# An antibody Fv against a DUF3303 domain-containing protein

The target was a DUF3303 domain-containing protein, or possibly one domain of it: MSLMDALFYWLQMKWVSSAHPDDEAARETLLFFAQILSEDHGLTSFEVSSMDAGKVHVTYLKFDGSSRTVWFDREAVEQLNREMFGSPDNGNDDSDEAEEEETV

The starting binder was an antibody Fv: VH: QVQLVQSGAEVKKPGASVKVSCKASGYNILLGIINWMRQAPGQGLEWMGWISSIPLEIKYADKFQGRVTFTLDTSISTAYMELSRLRSDDTAVYYCARGHNLQRSLYYWGQGTLVTVSS VL: DVVMTQSPLSLPVTLGQPASISCRSSQSLVNKNGVNYLHWYLQKPGQSPQLLIYKASNRASGVPDRFSGSGSGTDFTLKISRVEAEDVGVYYCMQSINDTYTFGQGTKLEIK

Computed backbone of the complex, before any changes:
Amino acid sequence: MSLMDALFYWLQMKWVSSAHPDDEAARETLLFFAQILSEDHGLTSFEVSSMDAGKVHVTYLKFDGSSRTVWFDREAVEQLNREMFGSPDNGNDDSDEAEEEETV
Amino acid sequence: QVQLVQSGAEVKKPGASVKVSCKASGYNILLGIINWMRQAPGQGLEWMGWISSIPLEIKYADKFQGRVTFTLDTSISTAYMELSRLRSDDTAVYYCARGHNLQRSLYYWGQGTLVTVSS
Amino acid sequence: DVVMTQSPLSLPVTLGQPASISCRSSQSLVNKNGVNYLHWYLQKPGQSPQLLIYKASNRASGVPDRFSGSGSGTDFTLKISRVEAEDVGVYYCMQSINDTYTFGQGTKLEIK
Repeated sequence: MSLMDALFYWLQMKWVSSAHPDDEAARETLLFFAQILSEDHGLTSFEVSSMDAGKVHVTYLKFDGSSRTVWFDREAVEQLNREMFGSPDNGNDDSDEAEEEETV
Repeated sequence: QVQLVQSGAEVKKPGASVKVSCKASGYNILLGIINWMRQAPGQGLEWMGWISSIPLEIKYADKFQGRVTFTLDTSISTAYMELSRLRSDDTAVYYCARGHNLQRSLYYWGQGTLVTVSS
Repeated sequence: DVVMTQSPLSLPVTLGQPASISCRSSQSLVNKNGVNYLHWYLQKPGQSPQLLIYKASNRASGVPDRFSGSGSGTDFTLKISRVEAEDVGVYYCMQSINDTYTFGQGTKLEIK
């Protein structure tokens, strides 16, 4: 699994798990992707650094201390939660495109 | 509260195919991995493979590669296992089980589906 | 291919006595973080298998504390401190270290 795919699935599950904190299956799946990011991709930290109506920015650190910021389409991040639980107010959706920004 | 309910017993002739269903309730089937096992009469458990929805990924045990197909219909929370070109030694109870993503254990099992292959 | 070998294959036990089942793998089941991907299941007569022990030593929910698992790497043991009538059935170890899973042959536990 690529780093960008793992970050995207981790974000989707972060959304689902935050919206449904008692859902053990969601928590398991969130932790599974977090494990992929840390163990398979060597990330020492990864977090949502900012978001607005259209974008979610993730900043991550590698073991060598380098840092990068990438972004994902917010509608794409929220889509899994809507698919699983429904959303009464589904805004405009773009594709699940992601773009990369380097901050180091 | 998690349940996996499988389709009923089937009797098939050699050369036919069988499709066993596994309906999940109490959780969203998109979350986690569905494993398939079988157990021939008087024999041990045999792992056939798994299917994941997120990411969409499938692994078949080498023994079944080319004869087995796993599918998911997430709209009805159902997993399917189809075994083709059946032989008499495919007579077994077939199980689905939910895999725990972190433990990689099989925590919830279906009740089993007996498939009998006879001429 | 990871091969799982259980011993004994048949285990007659006197009610109230301890029981021990061995499971050996052809490859190490420990990952880089020290986690052993070895699990134990009980299949009671006429039932589906049920998880007893996950990751070598962790009891699944609802499993009595008379069941314990130990071992690391390639050698693992399931112990029952005092066998009860409800413990009758076939015990399986299973490995999940990689993307393919393998069961042991099973150990049939019976009351003498």

The site was mostly helical. Target residues from A25 to D40 mixed acidic side chains with nonpolar ones, while M1, Y9, M13 and the stretch from L80 to F85 added largely hydrophobic surface. Binder residues carry the prefix H: for the heavy chain or L: for the light chain, and target residues have no prefix. Numbering is sequential along each chain rather than by an antibody scheme.

Every structure and binding effect here was computed, and none was measured. Each trial altered the template, meaning the best design so far.

## Around target E28, M84, E39 and Y9

Trial 1 made the mutation H:R98Y in CDR-H3, where the arginine formed a salt bridge with target E28. The change was computed to be strongly unfavorable. No reliable bound arrangement emerged, so the tyrosine's contacts could not be read. Tyrosine can donate a hydrogen bond but has no positive charge, and losing the charge pair was the likely cost.

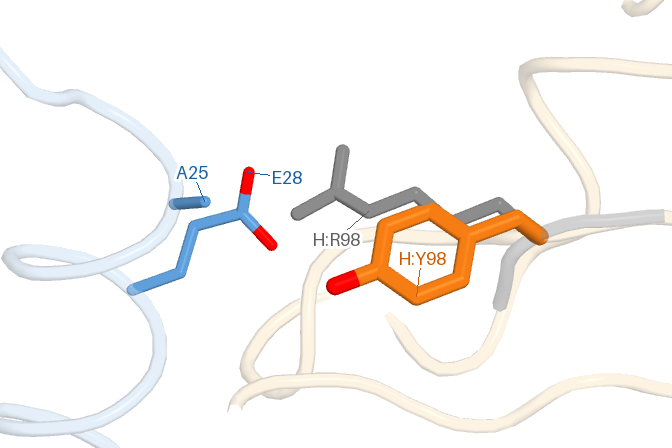
H:R98Y, laid onto the template's pose, with the old side chain in gray, the new one in orange and target A25 and E28 in blue. Each close-up shows one of several predicted models, with close polar atoms joined by dashes; the description keeps to bonds found in a majority of the models.

Trial 2 combined H:N28F+H:N101W. In CDR-H1, H:N28 rested against target M84; in CDR-H3, H:N101 hydrogen-bonded to T29 and touched F32. Together the mutations were computed to be highly unfavorable. The complex could not be modelled with confidence, and this trial alone could not say which aromatic ring was responsible.

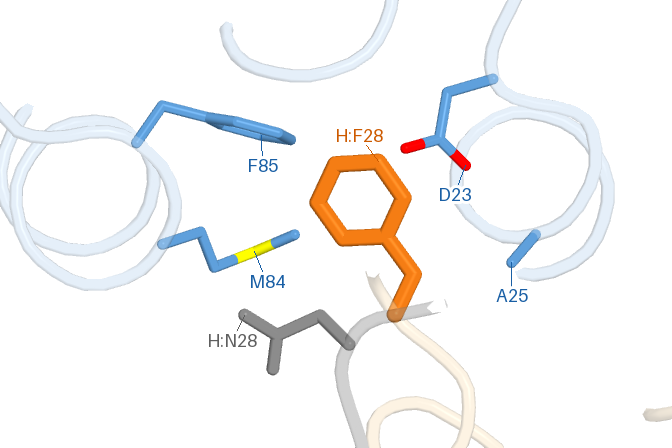
H:N28F, laid onto the template's pose, with target D23, A25, M84 and F85.

In trial 3, H:R98H put histidine in place of the arginine paired with E28. This too was computed to be very unfavorable, and the binder's placement became uncertain. Histidine is shorter than arginine and mostly uncharged at neutral pH, so it probably supplied neither the reach nor the charge for the salt bridge.

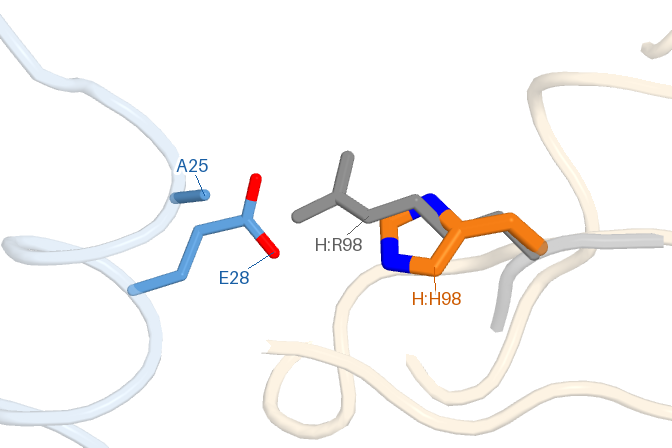
H:R98H, laid onto the template's pose, with target A25 and E28.

Trial 4 moved to CDR-L1 with L:K32R. The lysine lay against target E39 and hydrogen-bonded to its backbone. The computed effect was essentially neutral, and the template kept lysine. Arginine preserved the backbone bond and formed a salt bridge with D40. A new charge pair may bring little when both partners must give up interactions with water to form it.

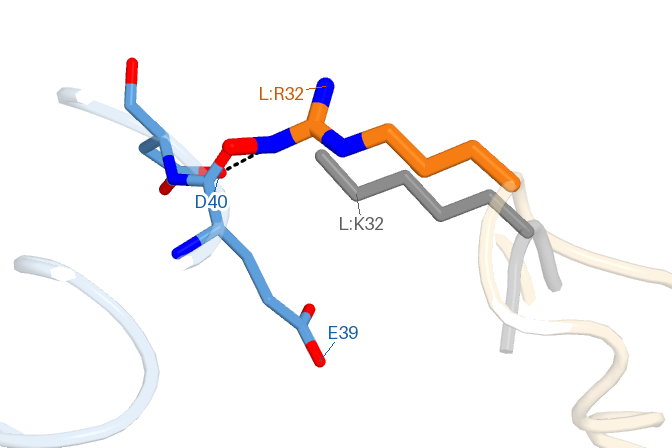
L:K32R beside target E39 and D40.

Trial 5 tested H:P55I in CDR-H2, where proline nestled against target M1, Y9 and F33. Isoleucine was computed to be strongly unfavorable, leaving no dependable model of the interface. Both residues are nonpolar, but proline's ring also restricts the backbone. The loop may have needed that restraint, or the compact shape, to meet the target's aromatic rings.

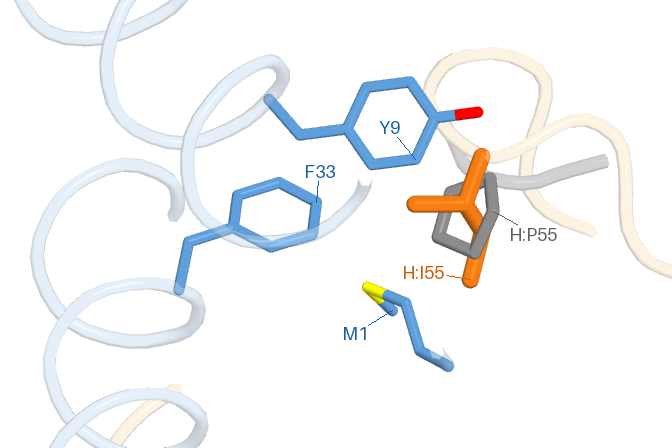
H:P55I with target M1, Y9 and F33.

## CDR-H1 and CDR-H3 around target T29 and M84

Trial 6 made H:N101W alone, replacing the asparagine that bonded to T29 and touched F32. It was computed to be about neutral and was not carried forward. Tryptophan lay against E28, T29 and F32 and still hydrogen-bonded to T29. Nearby, H:L31 exchanged its packing against T29 for a backbone hydrogen bond, and H:H100 lost its hydrogen bond to E28. Gains and losses plausibly cancelled. This tolerance pointed to H:N28F, or the combination, as the problem in trial 2.

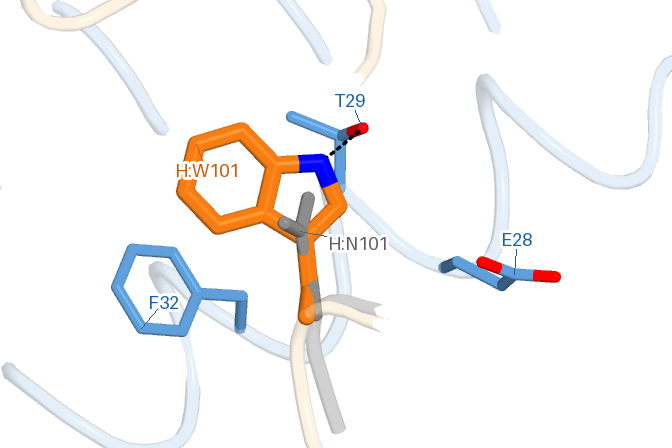
H:N101W with target E28, T29 and F32.

Trial 7 introduced H:N28Y at the asparagine beside target M84. On its own, the mutation was computed to be highly unfavorable, and no trustworthy pose remained. Read with trial 2, it suggested that a bulky six-membered ring fitted poorly here, despite the hydrophobic neighbor.

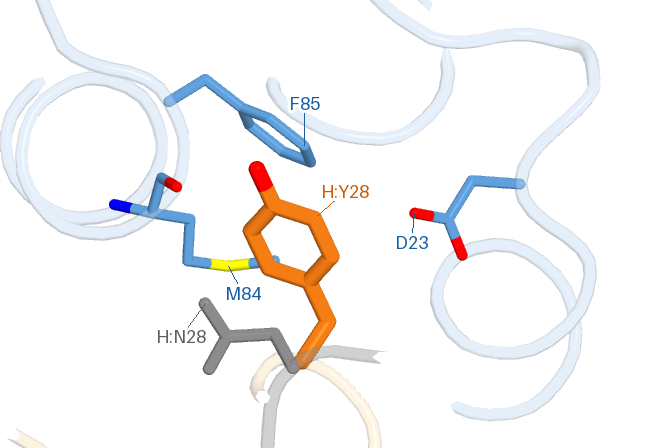
H:N28Y, laid onto the template's pose, with target D23, M84 and F85.

In trial 8, H:L31W enlarged a CDR-H1 leucine that sat among target M13, A25, A26, T29 and M84. The substitution was computed to be strongly unfavorable, with no well-defined complex. The leucine occupied a spot where separate stretches of the target met, and such a surrounded position probably lacked room for a rigid indole.

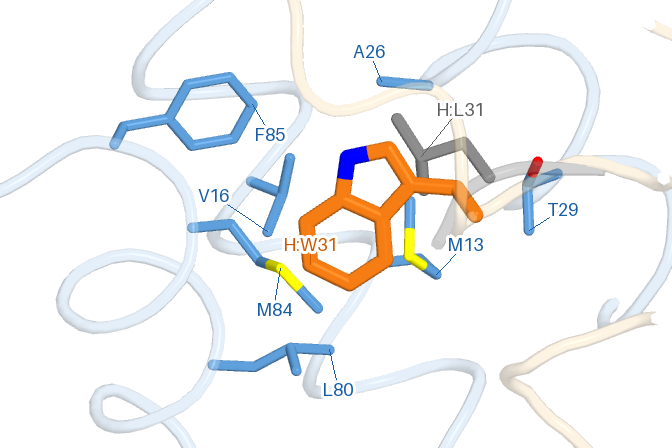
H:L31W among target M13, V16, A26, T29, L80, M84 and F85.

Trial 9, H:R98S+L:K32H, changed both the arginine paired with E28 and the lysine bonded to the E39 backbone. The computed outcome was very unfavorable, and the new contacts could not be assigned. Loss of the arginine could have been enough, given trials 1 and 3, but neither mutation was tested separately.

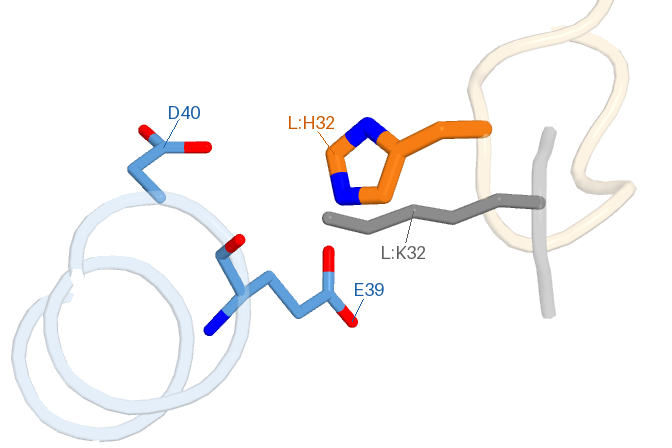
L:K32H, one mutation of the pair, with target E39 and D40.

Trial 10 made H:H100D in CDR-H3, where histidine touched and hydrogen-bonded to E28. Aspartate was computed to be strongly unfavorable. The binder had no convincing placement, but repulsion was a reasonable inference: the mutation put a carboxylate beside the glutamate on which the H:R98 salt bridge depended.

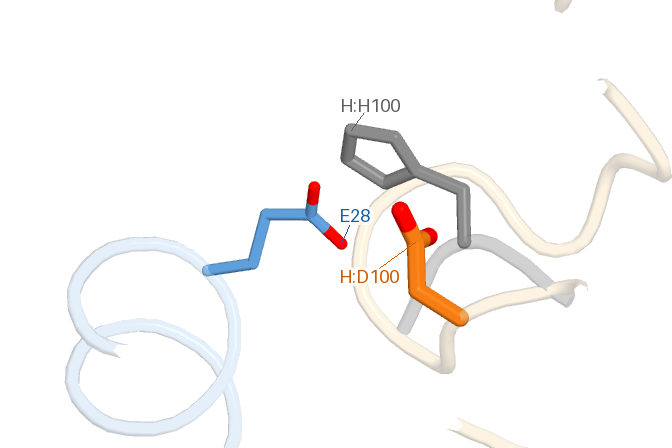
H:H100D, laid onto the template's pose, with target E28.

Trial 11 paired H:N28I+H:N101D, replacing the asparagine against M84 and the one against T29 and F32. The pair was computed to be highly unfavorable and gave no interpretable interface. Isoleucine's branching near the backbone might have disturbed CDR-H1, or aspartate might have been repelled by E28. The trial could not separate these possibilities.

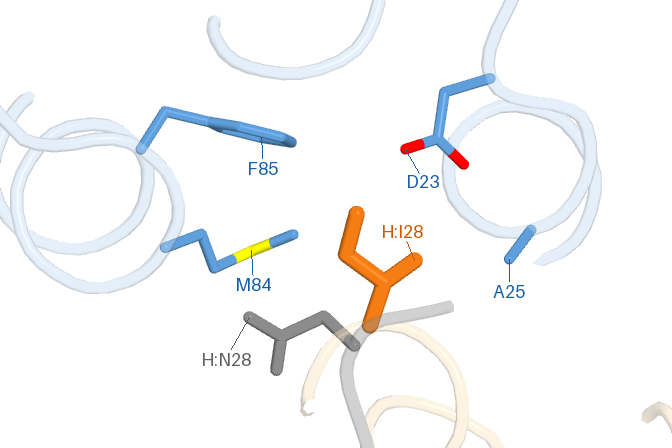
H:N28I, laid onto the template's pose, with target D23, A25, M84 and F85.

Trial 12 made H:N101L, again replacing the asparagine that hydrogen-bonded to T29 and touched F32. Leucine was computed to be favorable, and this variant became the template. Its side chain fitted against E28, T29 and F32, while its backbone hydrogen-bonded to E28. The bond to T29 disappeared, as did that between H:H100 and E28. Nonpolar contact of moderate bulk beside F32 apparently outweighed those losses, whereas the larger tryptophan had only broken even.

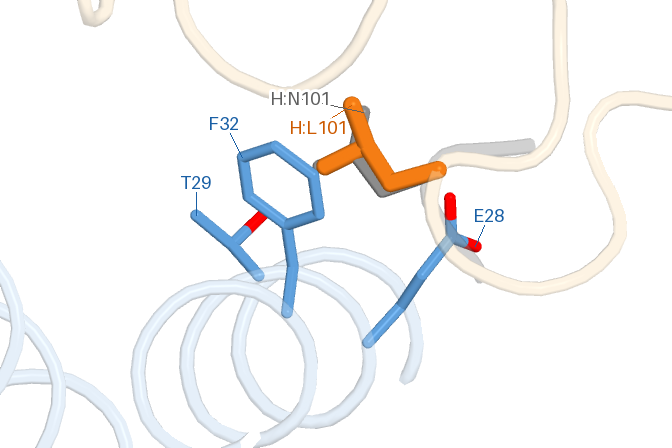
H:N101L with target E28, T29 and F32.

Trial 13 tested H:L30M in CDR-H1, at a leucine that only grazed M84 in the new template. The mutation was computed to be favorable and was carried forward with H:L101. Methionine made fuller contact with M84, probably because its longer, unbranched side chain could reach a surface that leucine could not.

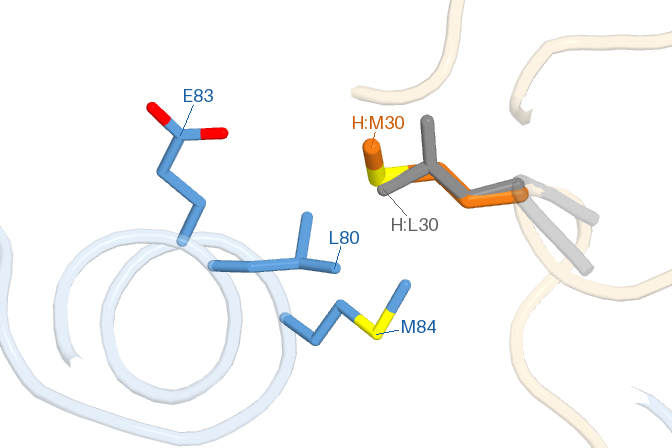
H:L30M with target L80, E83 and M84.

## Along target E28 to Q35, and across to F85 and Y9

Trial 14 introduced H:L102W in CDR-H3, where leucine lay against target L31, F32 and Q35. The computed effect was strongly unfavorable. Tryptophan retained contact only with target L31. The larger side chain thus touched less of the helix, suggesting that its broad ring could not settle where leucine had.

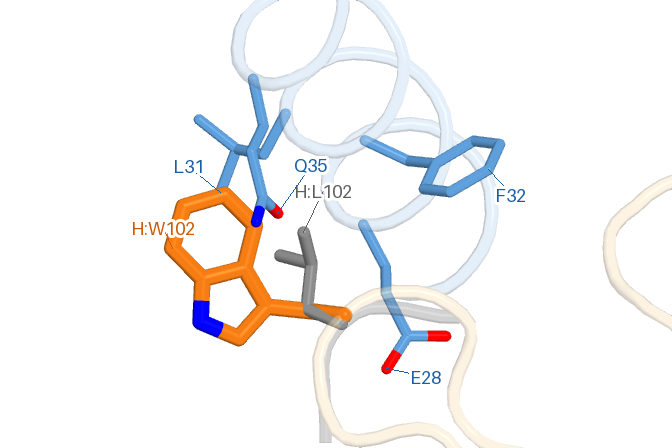
H:L102W with target E28, L31, F32 and Q35.

In trial 15, H:H100Y replaced a histidine that still touched E28 but no longer hydrogen-bonded to it. Tyrosine was computed to be unfavorable, so histidine stayed. The new ring also rested against E28, and the contacts did not explain the difference.

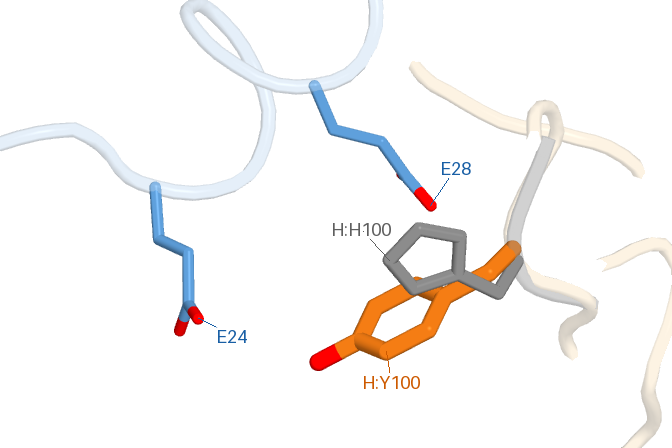
H:H100Y with target E24 and E28.

Trial 16 combined H:N28H+H:G99L. In this template, H:N28 touched M84 and hydrogen-bonded to its backbone, while H:G99 in CDR-H3 had no consistent target contact. The pair was computed to be favorable, and both mutations entered the template. Histidine kept the asparagine's interactions and also reached F85. H:L99 only brushed E28, and H:M30 lost its contact with M84.

Histidine may have suited the site by offering a small ring with a hydrogen-bond donor at roughly asparagine's reach, which phenylalanine, tyrosine and isoleucine lack. Replacing glycine might also have steadied CDR-H3. Neither mutation was tested alone, so the credit belonged to the pair.

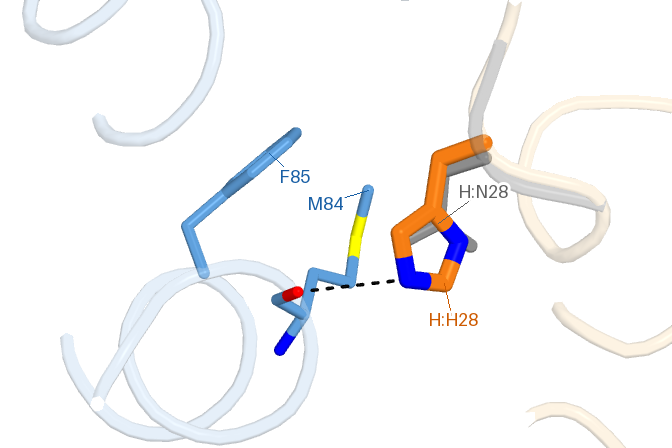
H:N28H, one mutation of the pair, with target M84 and F85.

Trial 17 made H:L102Y at the leucine that now contacted target L31 and F32. This was computed to be very unfavorable. Tyrosine lost both partners and lay against Q35 instead. As with tryptophan, a flat aromatic ring seemed a poor match for the surface that leucine covered.

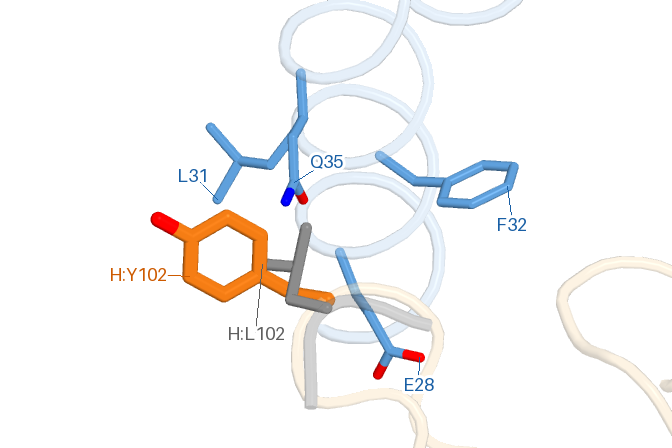
H:L102Y with target E28, L31, F32 and Q35.

Trial 18 tested H:I54T in CDR-H2, where isoleucine touched target Y9, F33 and L80. Threonine was computed to be strongly unfavorable, and the template was unchanged. Only the Y9 contact survived at this position, and H:H28 also lost touch with F85. Threonine shares isoleucine's branching but is smaller and polar, so it probably left this hydrophobic patch poorly filled.

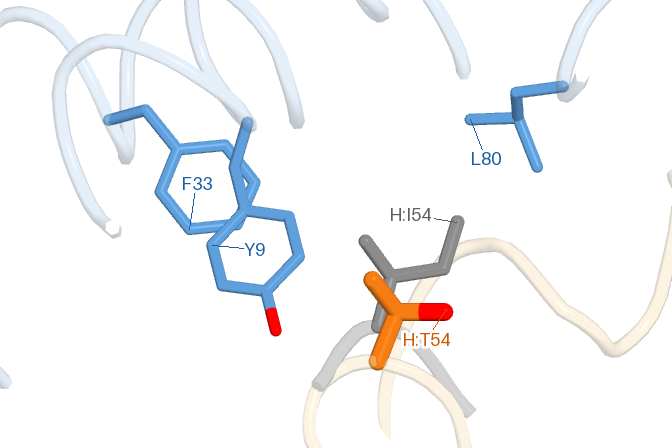
H:I54T with target Y9, F33 and L80.

## The whole interface

The best design of the series carried H:N28H+H:L30M+H:G99L+H:N101L: VH: QVQLVQSGAEVKKPGASVKVSCKASGYHIMLGIINWMRQAPGQGLEWMGWISSIPLEIKYADKFQGRVTFTLDTSISTAYMELSRLRSDDTAVYYCARLHLLQRSLYYWGQGTLVTVSS VL: DVVMTQSPLSLPVTLGQPASISCRSSQSLVNKNGVNYLHWYLQKPGQSPQLLIYKASNRASGVPDRFSGSGSGTDFTLKISRVEAEDVGVYYCMQSINDTYTFGQGTKLEIK

It was computed to be far more favorable than the start, and its interface was predicted with confidence. In that model, H:M30 lay against E83, H:Y27 touched A25, and the unchanged L:K32 formed a salt bridge with D40.

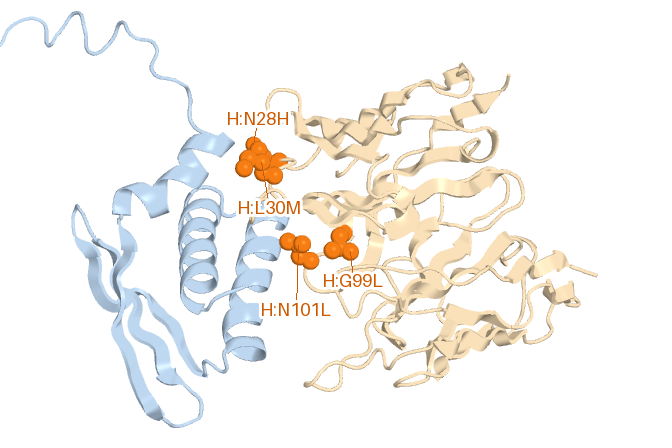
The whole final complex, with the target in pale blue, the binder in pale orange and side chains that differ from the start as orange spheres.

For this target, the predictions favored closely fitting nonpolar side chains of moderate size. These were leucine at H:31 among M13, A26 and M84; isoleucine at H:54 and proline at H:55 near Y9; and leucines at H:101 and H:102 against F32. Flexible methionine was preferred to leucine at H:30.

Among polar contacts, the predictions favored arginine at H:98 paired with E28, with histidine nearby at H:100. They also favored histidine at H:28, bonded to the M84 backbone, when accompanied by leucine at H:99. In the light chain, L:K32 and L:N33 engaged E39, and arginine served about as well as lysine at L:32.

The predictions argued against giving up the H:98 salt bridge, placing an acid or tyrosine at H:100, making H:54 smaller and polar, or exchanging the H:55 proline for isoleucine. They also disfavored large aromatic rings at H:28, H:31 and H:102, where fit appeared to matter more than added hydrophobic area.